Recognition of a bacterial DNA repair methyltransferase by a helical minibinder

The surface that this binder covers is a long, glycine-rich loop flanked by two helical segments, each of which presents an arginine. It belongs to a bacterial methylated-DNA--[protein]-cysteine S-methyltransferase, and it offers exposed backbone, charged groups and a few hydrophobic side chains. All structures and binding outcomes described here are computed predictions, not measurements.

Target sequence: MFVFETALGRCGVRWSEAGITEVVMPGSRGLATASLGDPAALPEAVRAGVAGIVALLAGERCDLCDIALDETGLDEFRRSVYAATRAVGPGATATYGEIARAIGAPTAARGVGAALGSNPFPIIVPCHRVLAADGALHGFSAPGGITTKRRMLEIECAPGFTQESLFG

Starting binder: SRLMREAMAQMEEFEREIPSLEEHNRVYDEVNEEYYRRLREIDESGGPDADEEGNRLWEELHEFGKLAERVLDKVLERERRRAQ

A model of the two together, with the target as the first chain:
Amino acid sequence: MFVFETALGRCGVRWSEAGITEVVMPGSRGLATASLGDPAALPEAVRAGVAGIVALLAGERCDLCDIALDETGLDEFRRSVYAATRAVGPGATATYGEIARAIGAPTAARGVGAALGSNPFPIIVPCHRVLAADGALHGFSAPGGITTKRRMLEIECAPGFTQESLFG
Amino acid sequence: SRLMREAMAQMEEFEREIPSLEEHNRVYDEVNEEYYRRLREIDESGGPDADEEGNRLWEELHEFGKLAERVLDKVLERERRRAQ
């Protein structure tokens, strides 16, 4: 696992030849005892992915849609949900129902929620950008829950989550 | 369920007596983790009552989340005042 600093705290990534296999969020077990990695030792694609995550969480409009993910072992429904979710850019949001409609399963908003709740690639697959139809955060499976989700949306200046200054 | 009833009662108390951020998050994370775990199990196993049970859990989590967001707003507003 490669461990690196972000504005949210320490994150980690794991990868294979096919791409990133897991993103580990701040507050996750094992990060407090892990050493910061040397980015020079990373494959180029992984290094670019890590740099993109750091930039996004620092408030840059960095789109992570091109980072290669290793989705081996994921079922077709989850793959569809994650692909549709990746189309939601920084500073934008979508509803669980909108994702369900985008994948051709308009009654599957709950299933979308379950798939995003088990998202192995948080940040890269931007589950934090997916809200309830009434604008509620609904849930977030990362440490800190809706606190972390809200913070990520504020960093991205999403509608309804603007802070006075993230950089002042 | 018992978990949700206790968590709702705790969050309602938090609306009246603003908690620490850590305490808010601990109560929220416990409910959120359990409910998403149960939703995954229902979606994987199915069964005669899966849609009704899954929809109930989804709605309960939604309502709990709205209450938790109101409490979070109060926690963050207090932190802003203390920083001034």
């Amino acid at each position: 696992m490669f461990v690196f600093e972000t504005a949210l705290g320490r994150c980690g990534v794991r990868w294979s030849e096919a791409g990133i296999t897991e993103v580990v969020m701040p507050g996750s077990r094992g990060l407090a005892t892990a050493s910061l990695g040397d980015p020079a030792a990373l494959p180029e694609a992984v290094r670019a992915g890590v740099a993109g995550i750091v930039a996004l969480l620092a408030g840059e409009r960095c789109d992570l849609c091109d980072i290669a993910l290793d989705e081996t072992g994921l079922d077709e429904f989850r793959r569809s949900v994650y692909a549709a979710t990746r189309a939601v850019g920084p500073g934008a949001t979508a509803t669980y129902g909108e994702i369900a409609r985008a994948i051709g399963a308009p009654t599957a908003a709950r299933g979308v929620g379950a798939a995003l709740g088990s998202n192995p690639f948080p940040i890269i697959v931007p589950c934090h950008r997916v809200l309830a139809a009434d604008g509620a955060l609904h849930g977030f499976s990362a440490p800190g829950g809706i606190t972390t989700k809200r913070r990520m949306l504020e960093i991205e200046c999403a509608p309804g989550f603007t802070q006075e200054s993230l950089f002042g | 369920s018992r978990l949700m009833r206790e968590a709702m009662a705790q969050m309602e108390e938090f609306e009246r007596e603003i908690p620490s951020l850590e305490e808010h998050n601990r109560v929220y994370d416990e409910v959120n983790e359990e409910y998403y775990r149960r939703l995954r199990e229902i979606d994987e196993s199915g069964g005669p009552d899966a849609d009704e049970e899954g929809n109930r859990l989804w709605e309960e989590l939604h309502e709990f989340g709205k209450l938790a967001e109101r409490v979070l707003d109060k926690v963050l507003e207090r932190e802003r005042r203390r920083a001034q």

The binder has 84 residues, and every residue named with a higher number belongs to the target. At the start, the binder's second helix runs along the target loop near Phe140, Gly144 and Gly145, while its third helix reaches from Arg110 past His138 to Arg150. Each mutant is made from the best design so far, the incumbent, and compared with it. Mutations carry forward only when their mutant becomes the incumbent.

For H24F+N55D+F64Y, the model expects binding to rise, and this mutant becomes the incumbent. Asp55 turns a hydrogen bond with the target's Arg110 into a salt bridge. Phe24 rests on Ile146 as histidine did, but with a less polar ring. Position 64 stays off the interface, and Leu21 loses contact with Thr147. Either the charge pairing or the hydrophobic match could explain the gain.

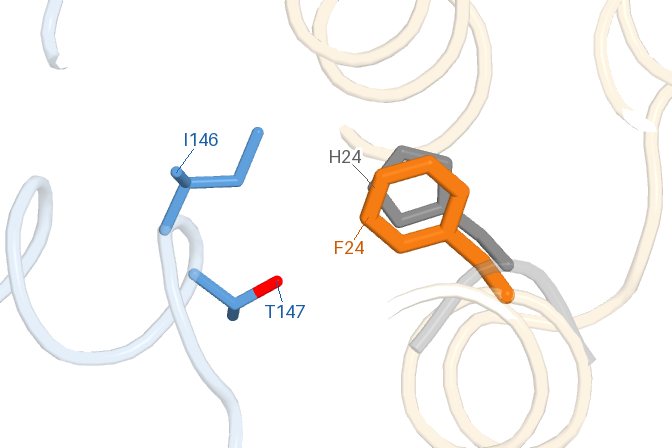
H24F beside target Ile146 and Thr147, with the old side chain in gray, the new one in orange and target residues in blue. These views use one predicted model apiece and draw its polar contacts as dashes; a bond that most other predictions lack is treated as absent in the text.

With I42T+R80K, predicted affinity stays about where it is, and the incumbent remains. Position 42 only grazes Arg110 with either side chain. Lys80 forms a salt bridge to Glu164, which arginine hardly reached, but the added ion pair brings no evident net benefit.

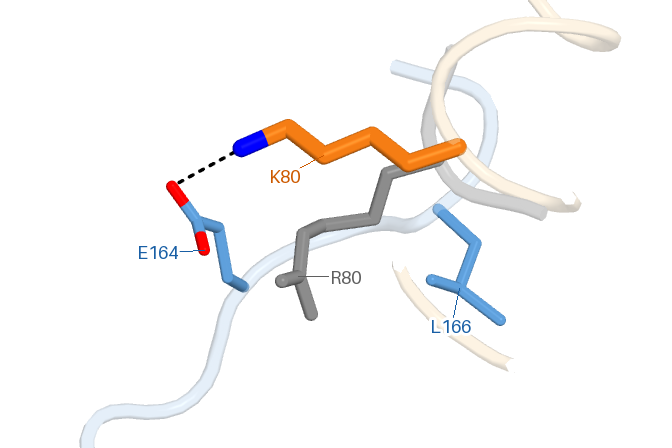
R80K near target Glu164 and Leu166.

Binding after Y28F+K66G+E69D is predicted to be greatly reduced. Gly66 gives up lysine's salt bridge to Asp134 and its contact with Ala136, and glycine may also destabilize the third helix. Asp69 keeps the hydrogen bond to the Leu137 backbone but no longer reaches Ala136, and Trp58 loses its hydrogen bond with His138. Phe28 packs as tyrosine did, so suspicion falls mainly on the other two mutations.

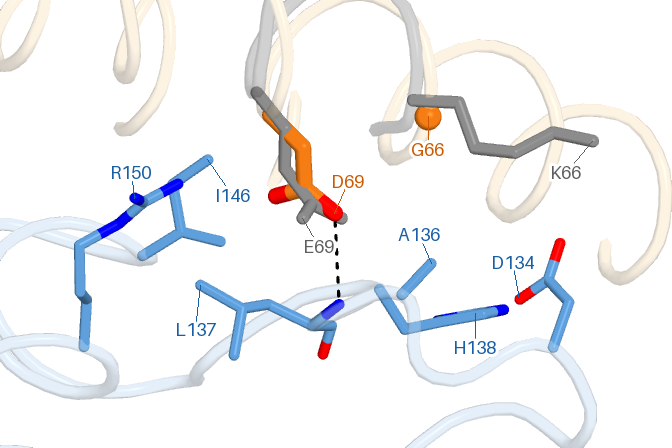
E69D and K66G opposite target Asp134, Ala136, Leu137 and His138.

In the N25G+D29S+R40L mutant, the modelled interaction is weakened. Gly25 loses contact with Gly144 and the hydrogen bond to Thr147, while Ser29 fails to reproduce aspartate's hydrogen bonds to the backbone of Gly144 and Gly145. Leu76 also leaves Arg150. Leu40 adds packing against Ala114, apparently too little to compensate.

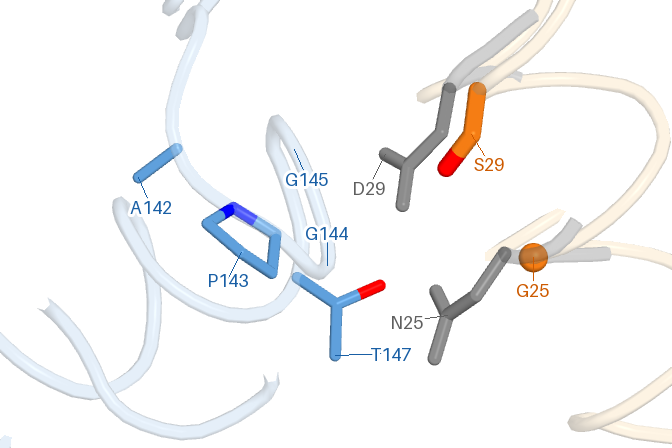
D29S and N25G beside target Pro143, Gly144, Gly145 and Thr147.

A50W+W58V leaves the binder's predicted hold far looser than the incumbent's. Trp58, on the third helix, lies against Tyr96, Arg110, Gly113 and His138 and makes a backbone hydrogen bond with the last; valine reaches only Arg110. Leu39 and Asp43 also disengage from that arginine, and Leu61 from His138. Trp50 finds no lasting partner, so the missing ring at position 58 is the likelier cause.

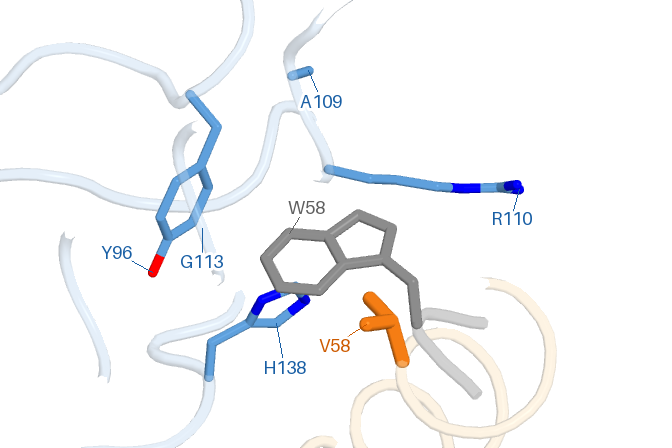
W58V among target Tyr96, Ala109, Arg110, Gly113 and His138.

For N25D+L72M+Q84L, the model expects binding to fall. Asp25 retains the contacts with Gly144 and Thr147, Met72 covers Ile146, Thr147 and Arg150 as leucine did, and position 84 remains free of the target. Apart from Lys66 slipping off Ala136, the contacts offer little explanation.

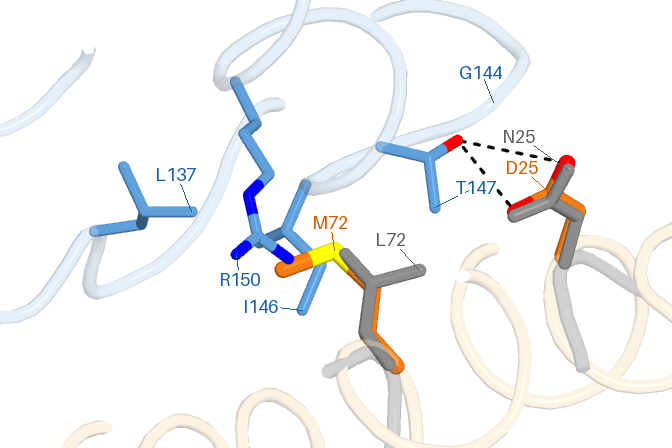
L72M and N25D with target Gly144, Ile146, Thr147 and Arg150.

With E69W+Q84R, affinity is expected to decrease sharply. Trp69 spreads over Leu137, Ile146, Arg150 and Phe161 but forfeits glutamate's hydrogen bond to the Leu137 backbone. The hydrogen bonds from Asn32 to Phe140 and from Trp58 to His138 also disappear, while Arg84 makes no stable contact. The bulky ring may disturb the fit along the whole loop.

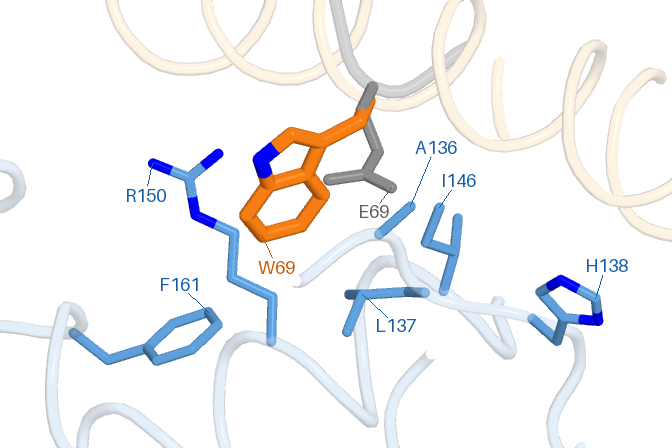
E69W with target Leu137, Ile146, Arg150 and Phe161.

Binding after F24N+A50L+L76F is reduced in the model. Asn24 abandons the hydrophobic contact with Ile146, and Leu50 loses alanine's faint touch on Arg110. Phe76 leans on Arg150 just as leucine did. Uncovering Ile146 is the most plausible cost, although the mutations are not separated.

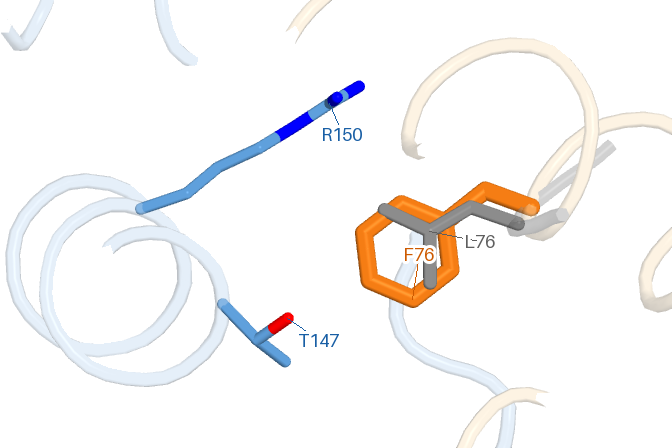
L76F beside target Thr147 and Arg150.

In the Y36W+G54A+Q84D mutant, the computed interaction is weaker. The larger ring at position 36, on the second helix, keeps Gly117 but trades Gly139 for Gly113. Ala54 settles against Arg110 as Leu39 leaves it, Asn25 parts from Gly144, and Asp84 remains unengaged. The new packing seems a poor exchange for the old.

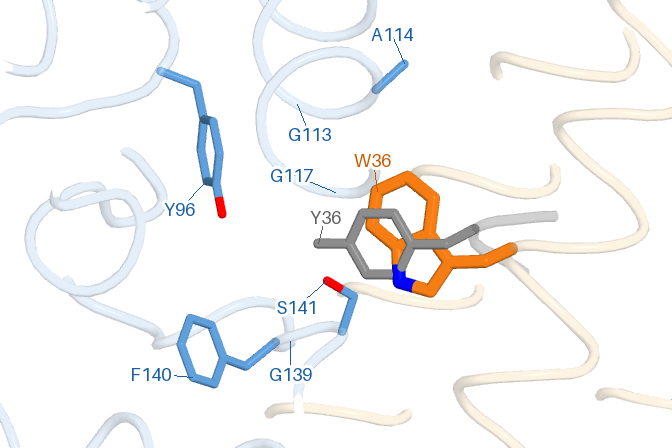
Y36W near target Gly113, Gly117, Gly139 and Phe140.

S20P+N32A+Y36F leaves the predicted hold tighter, and all three mutations pass into the incumbent. Phe36 keeps tyrosine's contacts with Gly117 and Gly139 and adds Phe140 and Ser141, suggesting that the ring sits more snugly without its hydroxyl. Ala32 surrenders a hydrogen bond to the Phe140 backbone, but Tyr28 now makes one. Pro20, in a binder loop clear of the target, could contribute by stiffening it. No single mutation can claim the gain.

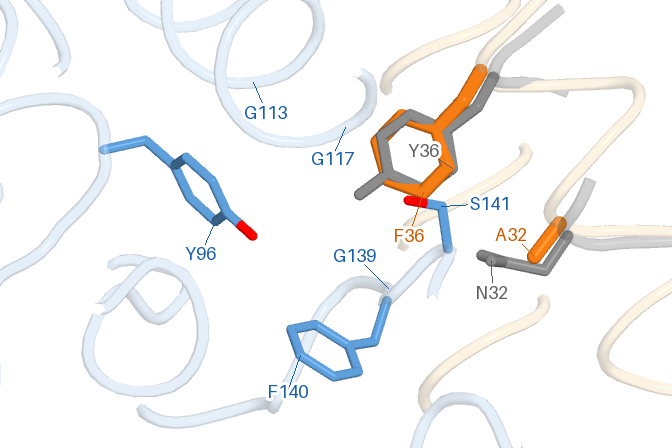
Y36F and N32A with target Gly117, Gly139, Phe140 and Ser141.

For F24A+A68G, the model expects binding to fall steeply. Both mutations withdraw from Ile146, which Phe24 pressed against and Ala68 brushed. Tyr28 and Asp29 rearrange along the loop, finding new backbone hydrogen bonds without rescuing the outcome. Lost hydrophobic cover and a glycine within the third helix probably both matter.

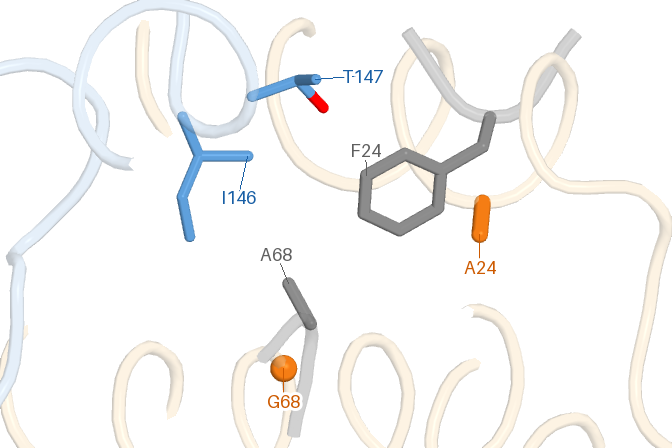
F24A and A68G near target Ile146 and Thr147.

With D29L+D51E+W58H, predicted affinity decreases greatly. The leucine side chain cannot hydrogen bond to the backbone of Gly144 and Gly145, and retains only Pro143. Glu51 loses the salt bridge and backbone hydrogen bond with Arg110 despite keeping its charge, which suggests that reach matters too. His58 preserves only the Arg110 contact of tryptophan. Any of these losses could be substantial.

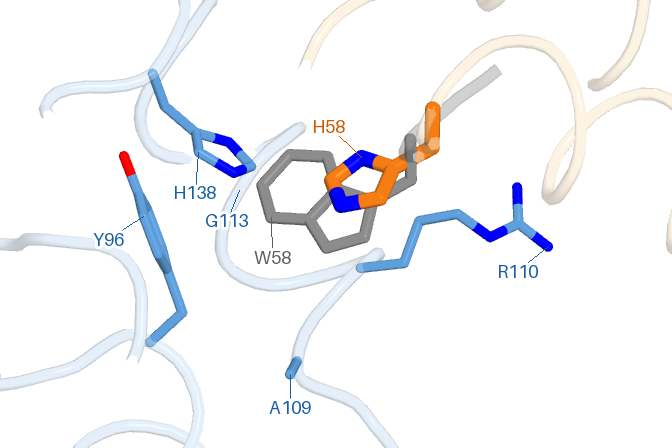
W58H among target Tyr96, Arg110, Gly113 and His138.

Binding after N25Q+F36L is computed to be much reduced. The longer Gln25 still touches Gly144 and Thr147 but drops the hydrogen bond to the threonine. Leu36 holds Gly117 and Ser141 while losing Gly139 and Phe140. Both mutations look conservative, yet this surface appears sensitive to side-chain length and shape.

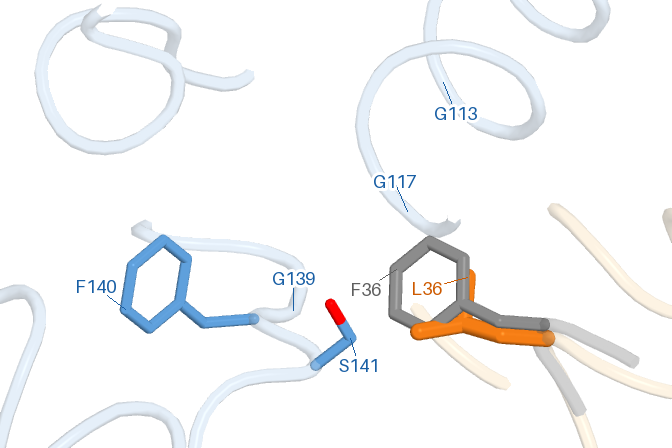
F36L beside target Gly117, Gly139, Phe140 and Ser141.

In the E44K+A50V+W58H mutant, the predicted interaction is severely weakened. Position 44 remains out of contact and position 50 still skims Arg110, whereas His58 again loses Tyr96, Gly113 and His138. Its neighbours Leu61 and His62 lose packing against His138 and Ala132 respectively. The recurrence suggests that a small aromatic ring cannot stand in for the indole.

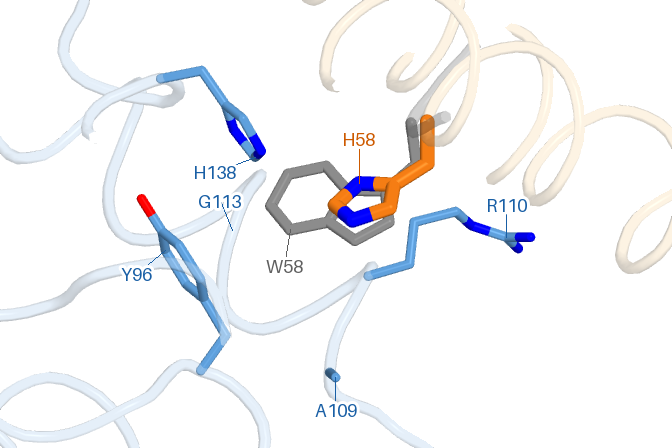
W58H with target Tyr96, Ala109, Arg110, Gly113 and His138.

E69Q+L76M+R80D leaves the modelled hold much looser. Gln69 keeps the hydrogen bond to Leu137 but leaves Ile146, and position 76 stays marginal at Arg150. Asp80 loses arginine's hydrogen bond to the Leu166 backbone and its packing against Phe167, while Tyr28 and Phe36 both lose contacts with Phe140. Altered charge at positions 69 and 80 may contribute, but the contacts identify no single cause.

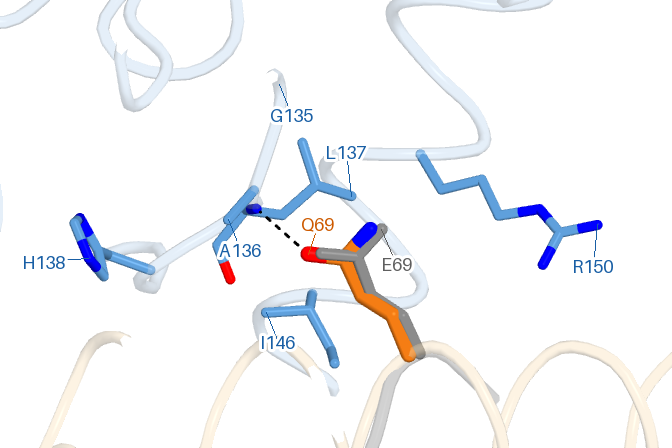
E69Q near target Ala136, Leu137, Ile146 and Arg150.

For L39M+L61Q, the model expects binding to rise, and this mutant takes over as incumbent. Met39 lies against Arg110 as leucine did. Gln61 preserves the packing against His138 and adds a hydrogen bond to its backbone, a plausible source of the gain, since an amide can satisfy a polar group that leucine merely covers. The improvement comes despite Tyr28 losing its bond to Phe140 and Phe36 its contact with Gly139.

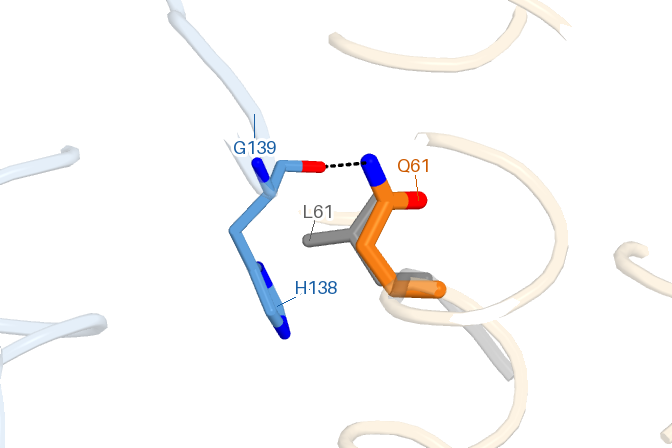
L61Q beside target His138 and Gly139.

With F24W+F36R+E69V, affinity is expected to decrease markedly. Trp24 still meets Ile146, but Arg36 gives up Gly117 and Ser141 and scarcely reaches Phe140. Val69 shifts to Ile146, losing Ala136 and the hydrogen bond to Leu137. A flexible cation probably suits the uncharged patch at position 36 poorly, and valine's side chain has no polar group to offer the loop.

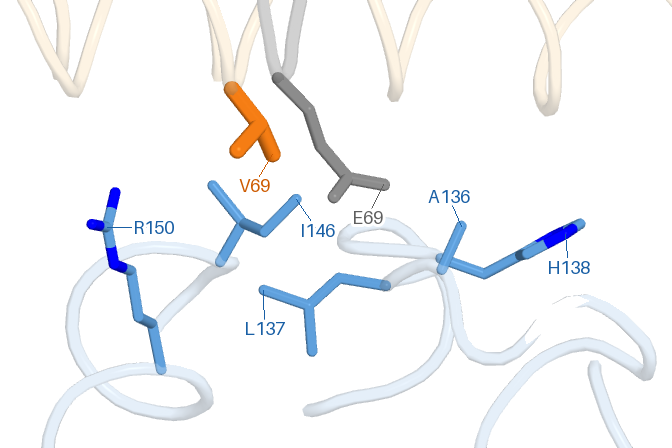
E69V with target Ala136, Leu137 and Ile146.

Binding after W58V+Q61Y is predicted to be far lower. Val58 again retains only Arg110, and Tyr61 touches His138 without glutamine's backbone hydrogen bond. Phe36 also lifts from Phe140 and Ser141, and His62 from Ala132. An aromatic ring one helical turn away apparently cannot make up for the missing tryptophan.

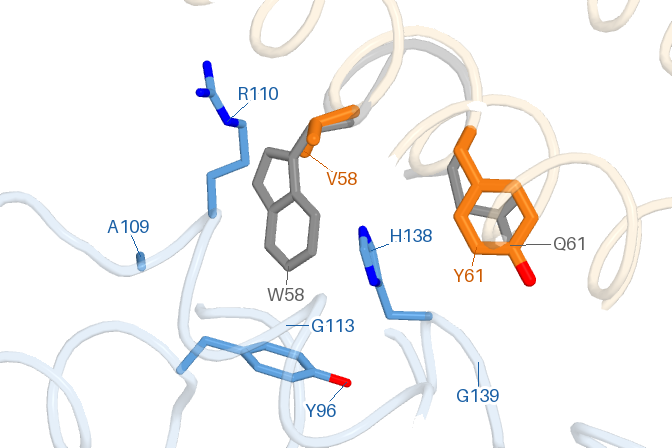
W58V and Q61Y among target Tyr96, Arg110, Gly113 and His138.

The best design overall is the L39M+L61Q mutant, which also inherits H24F+N55D+F64Y and S20P+N32A+Y36F. It is predicted to bind far better than the starting binder, and its interface is modelled with confidence.

Final binder: SRLMREAMAQMEEFEREIPPLEEFNRVYDEVAEEYFRRMREIDESGGPDADEEGDRLWEEQHEYGKLAERVLDKVLERERRRAQ

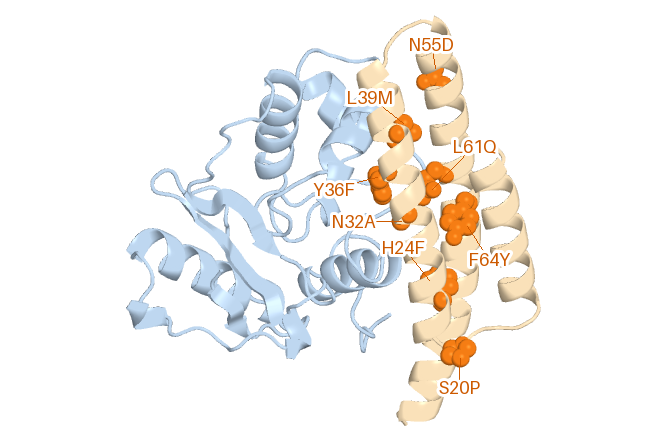
The whole final complex, with the target in pale blue, the binder in pale orange and side chains that differ from the start as orange spheres.

The predictions favor a binder that fits aromatic rings closely to this surface. Tryptophan at position 58 spans Tyr96, the Arg110 helix and His138, and every mutant replacing it with valine or histidine fares far worse. Phenylalanine is favored at position 36, against Gly117, Phe140 and Ser141, and at position 24, where it joins Tyr28 and Leu72 around Ile146. Because mutations always come in groups here, these individual preferences remain inferences.

Along the target loop, the predictions favor polar side chains that reach the backbone: Asp29 for Gly144 and Gly145, Gln61 for His138 and Glu69 for Leu137, with Asn25 bonding to Thr147 nearby. Complementary charges complete the interface, with Asp43, Asp51 and Asp55 around Arg110, Lys66 at Asp134 and Asp73 at Arg150. The changes to avoid are shrinking the aromatic anchors, putting glycine into the contacting helices, altering the length of well-placed polar side chains, and trading the backbone hydrogen bonds of positions 29, 61 and 69 for hydrophobic bulk.